Recognition of GldH by a nanobody

The target is GldH, a gliding motility lipoprotein from Phocaeicola paurosaccharolyticus; the sequence used may represent one domain of it. The site consists of β-strands and neighboring loops, where aliphatic side chains lie among polar groups and several lysines.

Target sequence: MKINSYIILLFTLSLASCQCNTKYHSYCSTSTGGWHKGDTLSYEIPSNLEKGEYIIEVGIRHSGIYKYKNIWIEVANNFTDSKKIKCDSIQLILADKEGNWLGKGISGLYQKDSLLTKKFTVTNSNKAKISVRHIMRDKNLPGIRDFGIKLIKVSN

Starting nanobody: EVQLVESGGGLVQPGGSLRLSCAASGYTFSTFAHGWYRQAPGKGREFVAAILVDGSTLYADSVKGRFTISRDNSKNTVYLQMNSLRAEDTAVYYCAAFLENSISSDYWGQGTQVTVSS

In silico complex, binder last:
Amino acid sequence: MKINSYIILLFTLSLASCQCNTKYHSYCSTSTGGWHKGDTLSYEIPSNLEKGEYIIEVGIRHSGIYKYKNIWIEVANNFTDSKKIKCDSIQLILADKEGNWLGKGISGLYQKDSLLTKKFTVTNSNKAKISVRHIMRDKNLPGIRDFGIKLIKVSN
Amino acid sequence: EVQLVESGGGLVQPGGSLRLSCAASGYTFSTFAHGWYRQAPGKGREFVAAILVDGSTLYADSVKGRFTISRDNSKNTVYLQMNSLRAEDTAVYYCAAFLENSISSDYWGQGTQVTVSS
Repeated sequence: MKINSYIILLFTLSLASCQCNTKYHSYCSTSTGGWHKGDTLSYEIPSNLEKGEYIIEVGIRHSGIYKYKNIWIEVANNFTDSKKIKCDSIQLILADKEGNWLGKGISGLYQKDSLLTKKFTVTNSNKAKISVRHIMRDKNLPGIRDFGIKLIKVSN
Repeated sequence: EVQLVESGGGLVQPGGSLRLSCAASGYTFSTFAHGWYRQAPGKGREFVAAILVDGSTLYADSVKGRFTISRDNSKNTVYLQMNSLRAEDTAVYYCAAFLENSISSDYWGQGTQVTVSS
């Protein structure tokens, strides 16, 4: 008998109907004293990531003691070949011309989410990895707390 | 000053259509990529569609085949044609502009409400 397959099927259909374009979303924390230039943040992508086209959203969480309006980041990936690293230098704008933080703040911590307007092709998801480091002149960036990577599946 | 002004939102029945417009000013329109995001109550803002400087388009999988992004560089305007609307498309829709190949500057509109309800 007895457990009706409608109940099991309804659960699976409900899960399948909750379509989420985000296929990966994770934050890495920096040290409590800030983001050191030698601290490369590593994001290990699940081996079952769908091949295809992606865009990357980044998120940065910072306190009000961060001293610049911007931050330069290097984002590296091996999405097309596990042995070939592709790097992109990216500027994130954290404050407007008047110095007001653009991120949303709770309890003195601001989060700024930004879209990388570049398409990333994933042809090899085995041991796929994203690495992020700051490329400001400073050795340490007090006030930077977390950096997040979100992969959003897209199609033409 | 940079402005992005959305219009065209409203109340529509499931299966209906709406066309959103985003009129841009205060920057060189043709050097930016443009996109649409949406935010439903209690949820984070999510990507919907983008049109890159070269004219290529990208869609979130949940809207592919139902929504079409386009632009008119002569009118500094980005459009989102939304067809076959569903209740889960209910959200505030935001127009955004991004400098291509980096996130050095991004601009956002104030949003326009889209409600899909019987």

Numbering is sequential along each chain rather than by an antibody scheme, and residues belong to the nanobody unless assigned to the target. At the start, framework Phe47 rests on target Ile55, Leu115, Ile152 and Val154, CDR2 meets the target's C-terminal end, and CDR3 reaches target Gln91, Lys112 and Thr117. All structures and outcomes come from comparing computed models, not from measurement.

1. The first design carries Leu52→Thr/Ser102→Ala. Leu52 in CDR2 grazes target Thr117, and Ser102 in CDR3 grazes target Ile90 and Gln91. In the presence of these mutations, predicted binding appears greatly diminished. No reliable pose emerges, and such faint original contacts do not explain the loss. The start remains the running best.

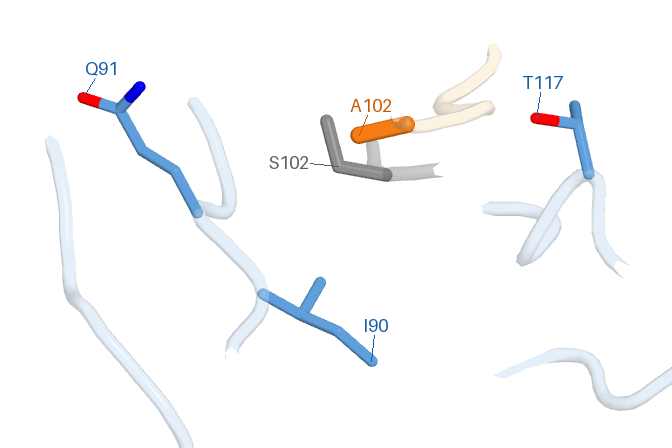
Ser102→Ala near target Ile90, Gln91 and Thr117, with the old side chain gray, the new one orange and target residues blue. Each close-up shows one of several predicted models, with close polar atoms joined by dashes; the discussion ignores those that don't recur across predictions.

2. Ile103→Val/Ser105→Asp alters two CDR3 residues that lightly touch target Gln91 and Ile93, respectively. Think of this pair as a large downgrade to predicted binding. The nanobody cannot be placed with confidence. A smaller hydrophobic group or a new charge may unsettle the loop, but their effects cannot be separated.

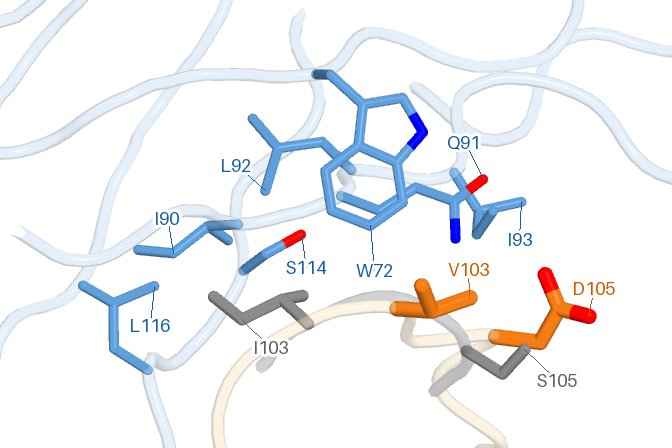
Ile103→Val/Ser105→Asp with target Ile90, Gln91 and Ile93.

3. In Phe98→Gln/Ile103→Trp, CDR3 exchanges a ring lying on target Leu115 and Thr117, and an isoleucine that brushes target Gln91. On the matter of this pair, modelled binding suffers. Gln98 hydrogen-bonds to the backbone of target Leu115 and Thr117 and to the latter's side chain, while Tyr37 loses its hydrogen bond to target Glu57. The new bonds may repay the lost nonpolar cover poorly, although Trp103, scarcely in contact, could also contribute.

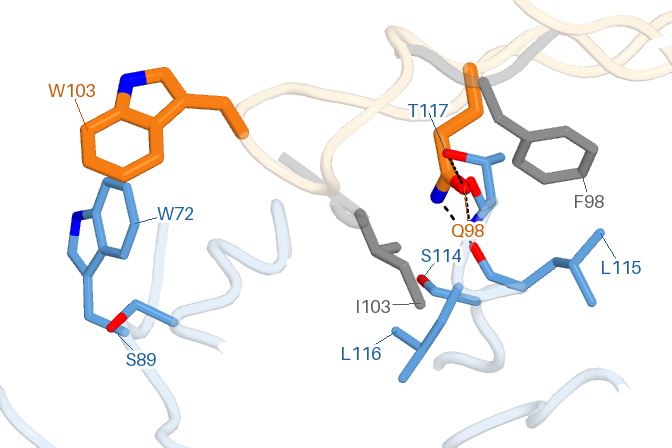
Phe98→Gln/Ile103→Trp with target Ser89, Leu115 and Thr117.

4. Tyr59→Arg/Ile103→Leu spans CDR2 and CDR3. Tyr59 pairs its backbone with that of target Ser155 and leans on target Asn156, while Ile103 skims target Gln91. With these mutations present, predicted binding appears enhanced, and the design becomes the running best. Arg59 keeps the pairing and hydrogen-bonds to the backbone of target Asn156. Leu103 settles among target Ile90, Leu92, Ser114, Leu115 and Leu116 and pairs backbones with target Gln91. Leucine's shape plausibly suits this largely aliphatic patch, though either mutation may supply the gain.

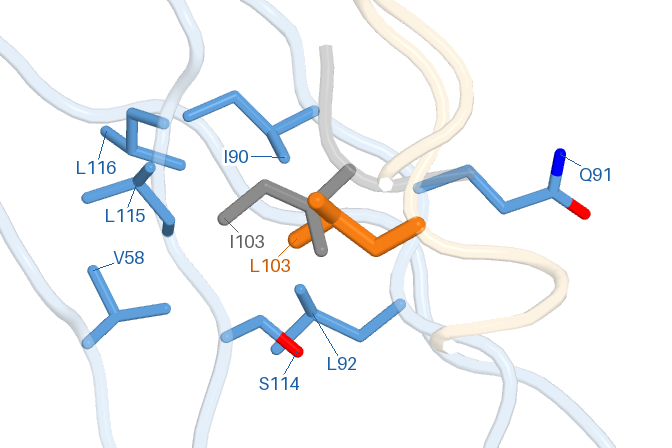
Ile103→Leu with target Ile90, Gln91, Leu92 and Leu116.

5. Leu99→Tyr/Leu103→Trp puts aromatic rings in place of Leu99, which just reaches target Thr117, and Leu103, seated in the aliphatic patch. Think of this as a neutral change for predicted binding; it is not kept. Tyr99 finds no steady partner, and Trp103 only brushes target Gln91. The contacts do not explain why surrendering so much packing costs so little.

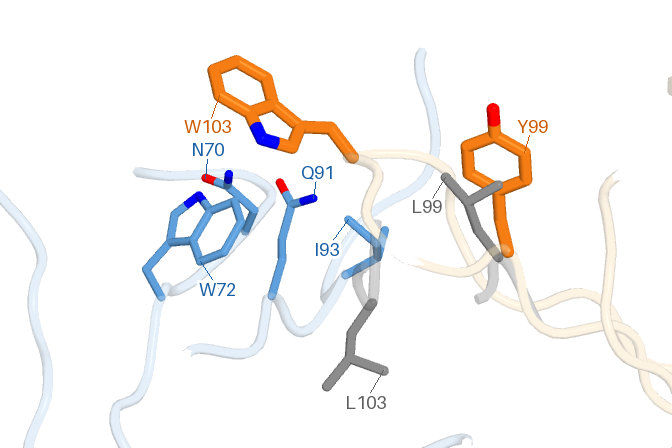
Leu99→Tyr/Leu103→Trp with target Trp72, Gln91 and Ile93.

6. Ser102→Lys places a long, cationic side chain where serine has only glancing contact with target Gln91. As for this mutation, computed binding suffers. Lys102 pairs its backbone with that glutamine's, but Ala33 and Leu52 both come away from target Thr117. Accommodating lysine may shift the nanobody, trading useful packing for a local hydrogen bond.

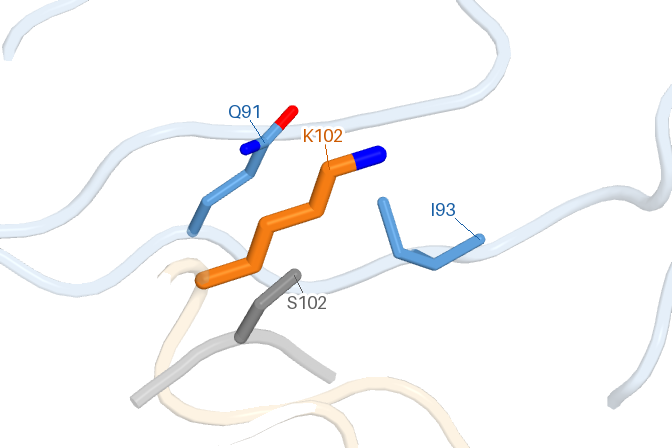
Ser102→Lys with target Gln91 and Ile93.

7. Ser104→Arg/Asp106→Asn changes a CDR3 serine resting on target Ile93 and an aspartate salt-bridged to target Lys112. In the presence of both mutations, predicted binding appears sharply diminished. Arg104 still lies on the isoleucine, but Asn106 makes only faint contacts, and Leu52 and Leu103 lose interactions too. Removing an anion while adding a cation probably sits badly beside a target lysine, though neither mutation is tested alone.

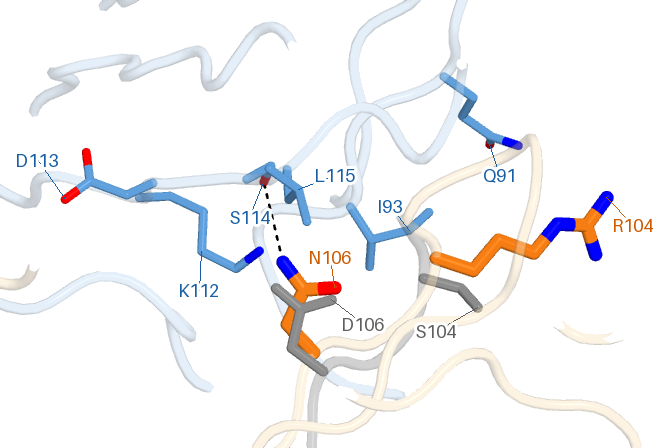
Ser104→Arg/Asp106→Asn with target Ile93, Lys112 and Asp113.

8. Leu52→Gly/Leu58→Val shortens two CDR2 residues: Leu52, which now lies against target Thr117, and Leu58, against target Lys119 and Val154. Think of the pair as a severe downgrade to modelled binding. No dependable pose is found. Leucine's reach may be needed at one or both positions, and glycine could also loosen the backbone.

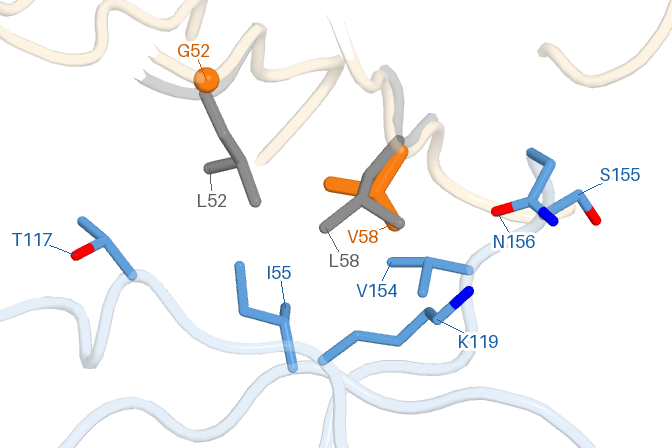
Leu52→Gly/Leu58→Val with target Thr117, Lys119 and Val154.

9. Leu52→Phe/Ser104→Gln enlarges the residues that sit on target Thr117 and Ile93, respectively. On the matter of these mutations, predicted binding suffers. Phe52 retains its contact, but Gln104 hardly meets the isoleucine, and Leu103 loses its hold on target Gln91, Leu92 and Ser114. The losses cluster in CDR3, suggesting a displaced loop without excluding a role for Phe52.

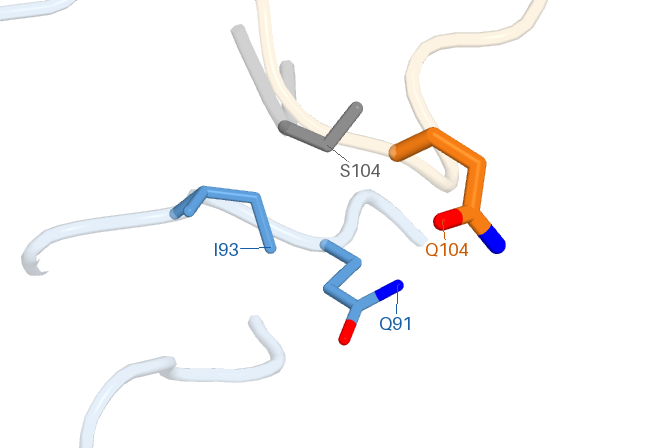
Ser104→Gln with target Gln91 and Ile93.

10. Ser104→Gly removes the small side chain that meets target Ile93. In its presence, predicted binding appears enhanced, and the mutation joins the running best. Gly104 touches the target only lightly, Ser102 takes over the contact with target Ile93, and Leu103 leaves target Ser114. The benefit probably comes from backbone freedom that lets CDR3 settle differently.

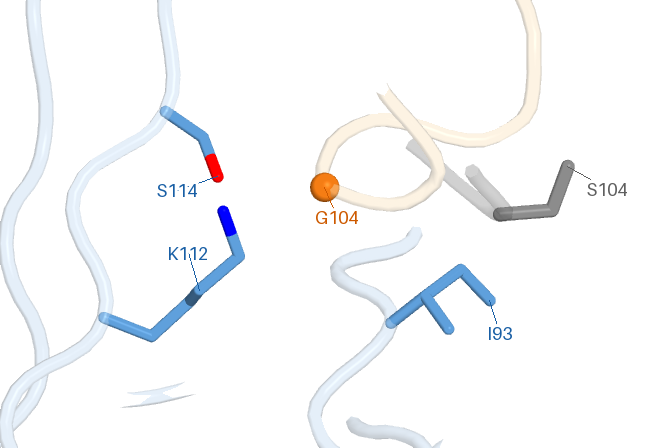
Ser104→Gly with target Ile93, Lys112 and Ser114.

11. Leu58→Glu/Arg59→Met replaces the leucine on target Lys119 and Val154 and the arginine bonded to the backbone of target Ser155 and Asn156. Think of this as a major downgrade to expected binding. The complex has no well-defined pose. Although glutamate might seem a natural partner for lysine, the surface here is probably the lysine's hydrocarbon stem plus valine, a poor setting for a carboxylate. Losing Arg59 may also count.

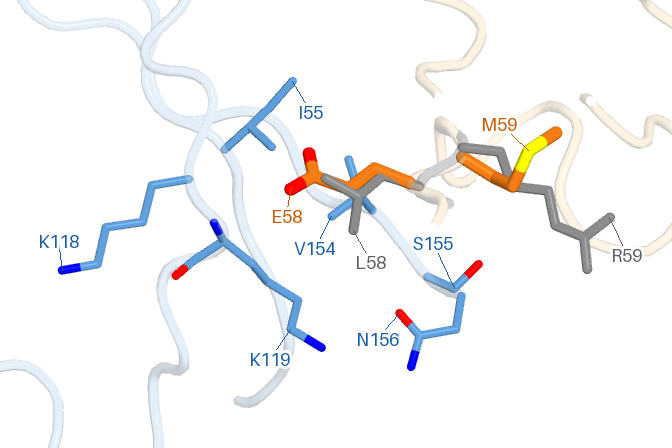
Leu58→Glu/Arg59→Met with target Lys119, Val154, Ser155 and Asn156.

12. Leu99→Glu/Asn101→Leu changes two CDR3 residues, the first now without a steady partner and the second just reaching target Gln91. For this pair, modelled binding improves, and both mutations are carried forward. Leu101 nestles against target Ile90, Leu116 and Lys118 and pairs backbones with target Gln91, whereas Glu99 only skims target Thr117. Ser102 gains packing on target Trp72, while Leu52 and Glu100 lose theirs on target Thr117. Burial of Leu101 is the likelier cause, though it is not isolated.

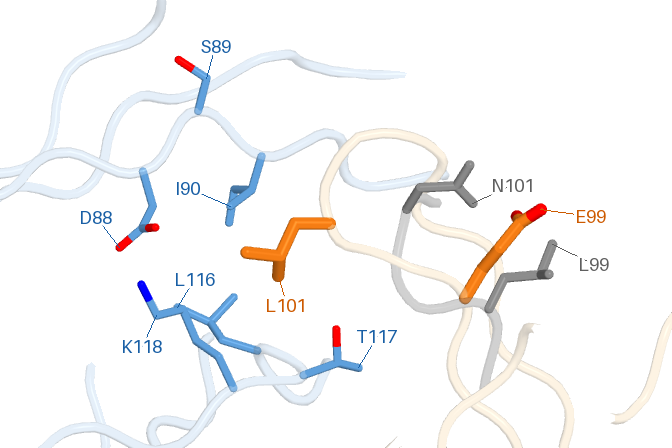
Leu99→Glu/Asn101→Leu with target Ile90, Leu116, Thr117 and Lys118.

13. Ser102→Pro/Gly104→Leu restricts the CDR3 backbone. Ser102 lies on target Trp72 and hydrogen-bonds through its backbone to target Gln91, while Gly104 grazes target Gln91 and Ile93. In the presence of these mutations, predicted binding appears essentially unaffected, and the running best stands. Pro102 keeps both partners, and Leu104 meets target Ile90, Leu116 and Thr117, but Leu101 gives up contacts with target Gln91 and Leu116. The two leucines may compete for one patch.

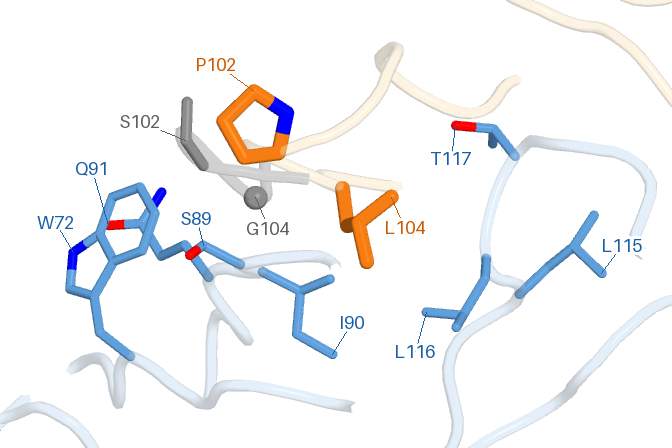
Ser102→Pro/Gly104→Leu with target Trp72, Ile90, Gln91 and Leu116.

14. Leu58→Glu/Phe98→Met alters the leucine on target Lys119 and Val154 and the ring on target Leu115 and Thr117. Think of the combination as a steep downgrade to predicted binding. No trustworthy pose results. Glu58 is shared with design 11, which points toward a poorly tolerated charge, but the missing ring could add to the loss.

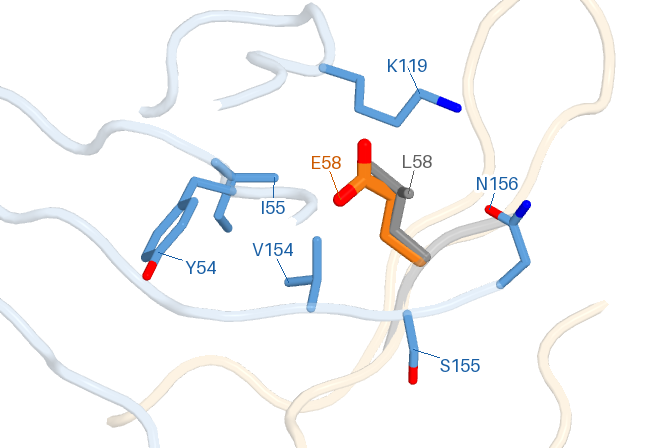
Leu58→Glu with target Ile55, Lys119 and Val154.

15. Phe98→Trp/Glu99→Gln enlarges the ring on target Leu115 and Thr117 and neutralizes a glutamate at the fringe of that threonine. On the matter of this pair, computed binding improves, giving a new running best. Trp98 keeps both partners, and Gln99 has no lasting contact. Phe47 now meets target Leu115, Leu52 returns to target Thr117, and Asp61 hydrogen-bonds to the backbone of target Ser155. A broader ring may seat the interface more snugly, though removing the charge could also help.

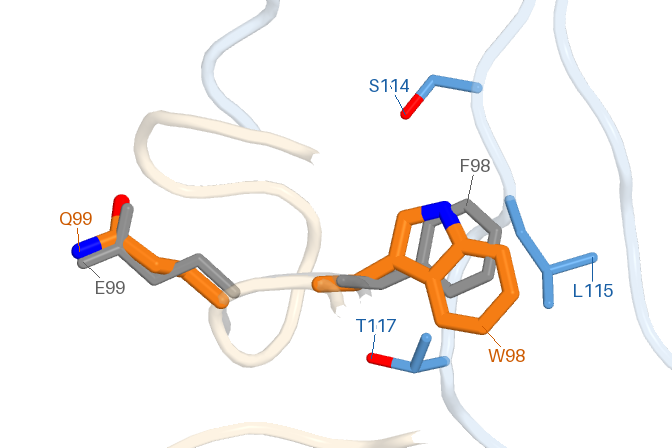
Phe98→Trp/Glu99→Gln with target Ser114, Leu115 and Thr117.

16. Leu58→Lys/Leu103→Asn makes two aliphatic positions polar. Leu58 covers target Lys119 and Val154, while Leu103 by now only brushes target Gln91. With these mutations present, predicted binding appears greatly diminished. The nanobody finds no convincing placement. Lys58 may repel the target lysine, but lost nonpolar fit would better account for valine and glutamate faring badly too. The share due to Asn103 is unknown.

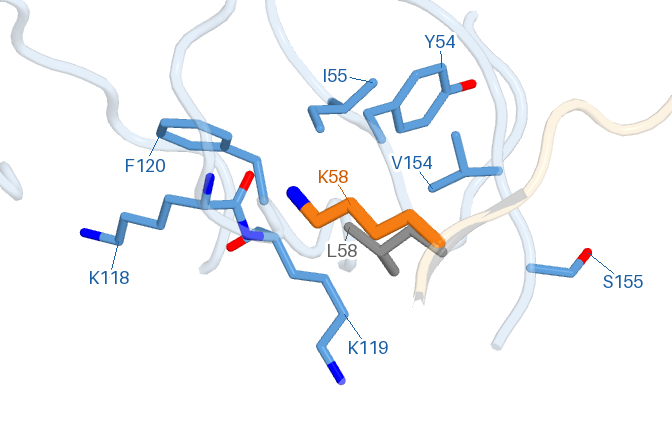
Leu58→Lys with target Ile55, Lys119 and Val154.

17. Leu52→Gln puts an amide of similar size in place of the leucine lying on target Thr117. Think of it as a large downgrade to modelled binding. Again no reliable pose forms, here through a single mutation. Position 52 seems to need nonpolar bulk, since phenylalanine preserves a pose while designs with threonine or glycine do not. Its target contact comes and goes, so it may also support the nanobody's own loops.

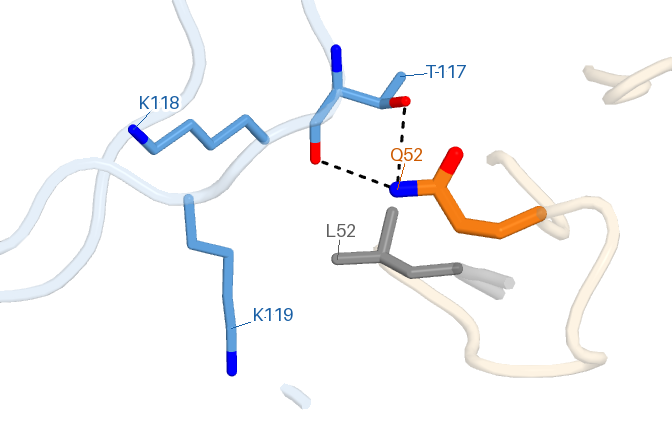
Leu52→Gln with target Thr117, Lys118 and Lys119.

The overall best is design 15, predicted to bind far better than the start. Its net mutations are Tyr59→Arg/Phe98→Trp/Leu99→Gln/Asn101→Leu/Ile103→Leu/Ser104→Gly.

Final nanobody: EVQLVESGGGLVQPGGSLRLSCAASGYTFSTFAHGWYRQAPGKGREFVAAILVDGSTLRADSVKGRFTISRDNSKNTVYLQMNSLRAEDTAVYYCAAWQELSLGSDYWGQGTQVTVSS

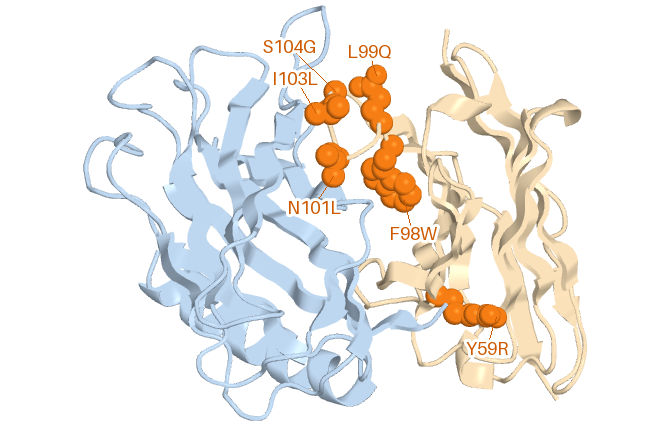
The final complex, with the target pale blue, the nanobody pale orange and side chains that differ from the start as orange spheres.

The predictions favor a binder that covers the nonpolar parts of this site. Phe47 lies over target Ile55, Leu115, Ile152 and Val154, an aromatic ring at 98 covers target Leu115 and Thr117, and Ala33 adjoins that threonine. Leucine suits position 52 against target Thr117, position 58 against target Lys119 and Val154, and position 101 against target Ile90.

Polar contacts complete the modelled interface. Tyr37 hydrogen-bonds to target Glu57, Arg59 to the target's C-terminal backbone, and Asp61 and Ser62 to target Asn21. Asp61 and Asp106 form salt bridges with target Lys153 and Lys112, respectively. Glycine is favored over serine at 104, while position 99 accepts varied side chains.

The predictions most directly disfavor glutamine at 52 and lysine at 102. On the evidence of paired mutations, they also argue against shortening or charging Leu58, giving up the ring at 98, placing long polar side chains at 104, and neutralizing Asp106.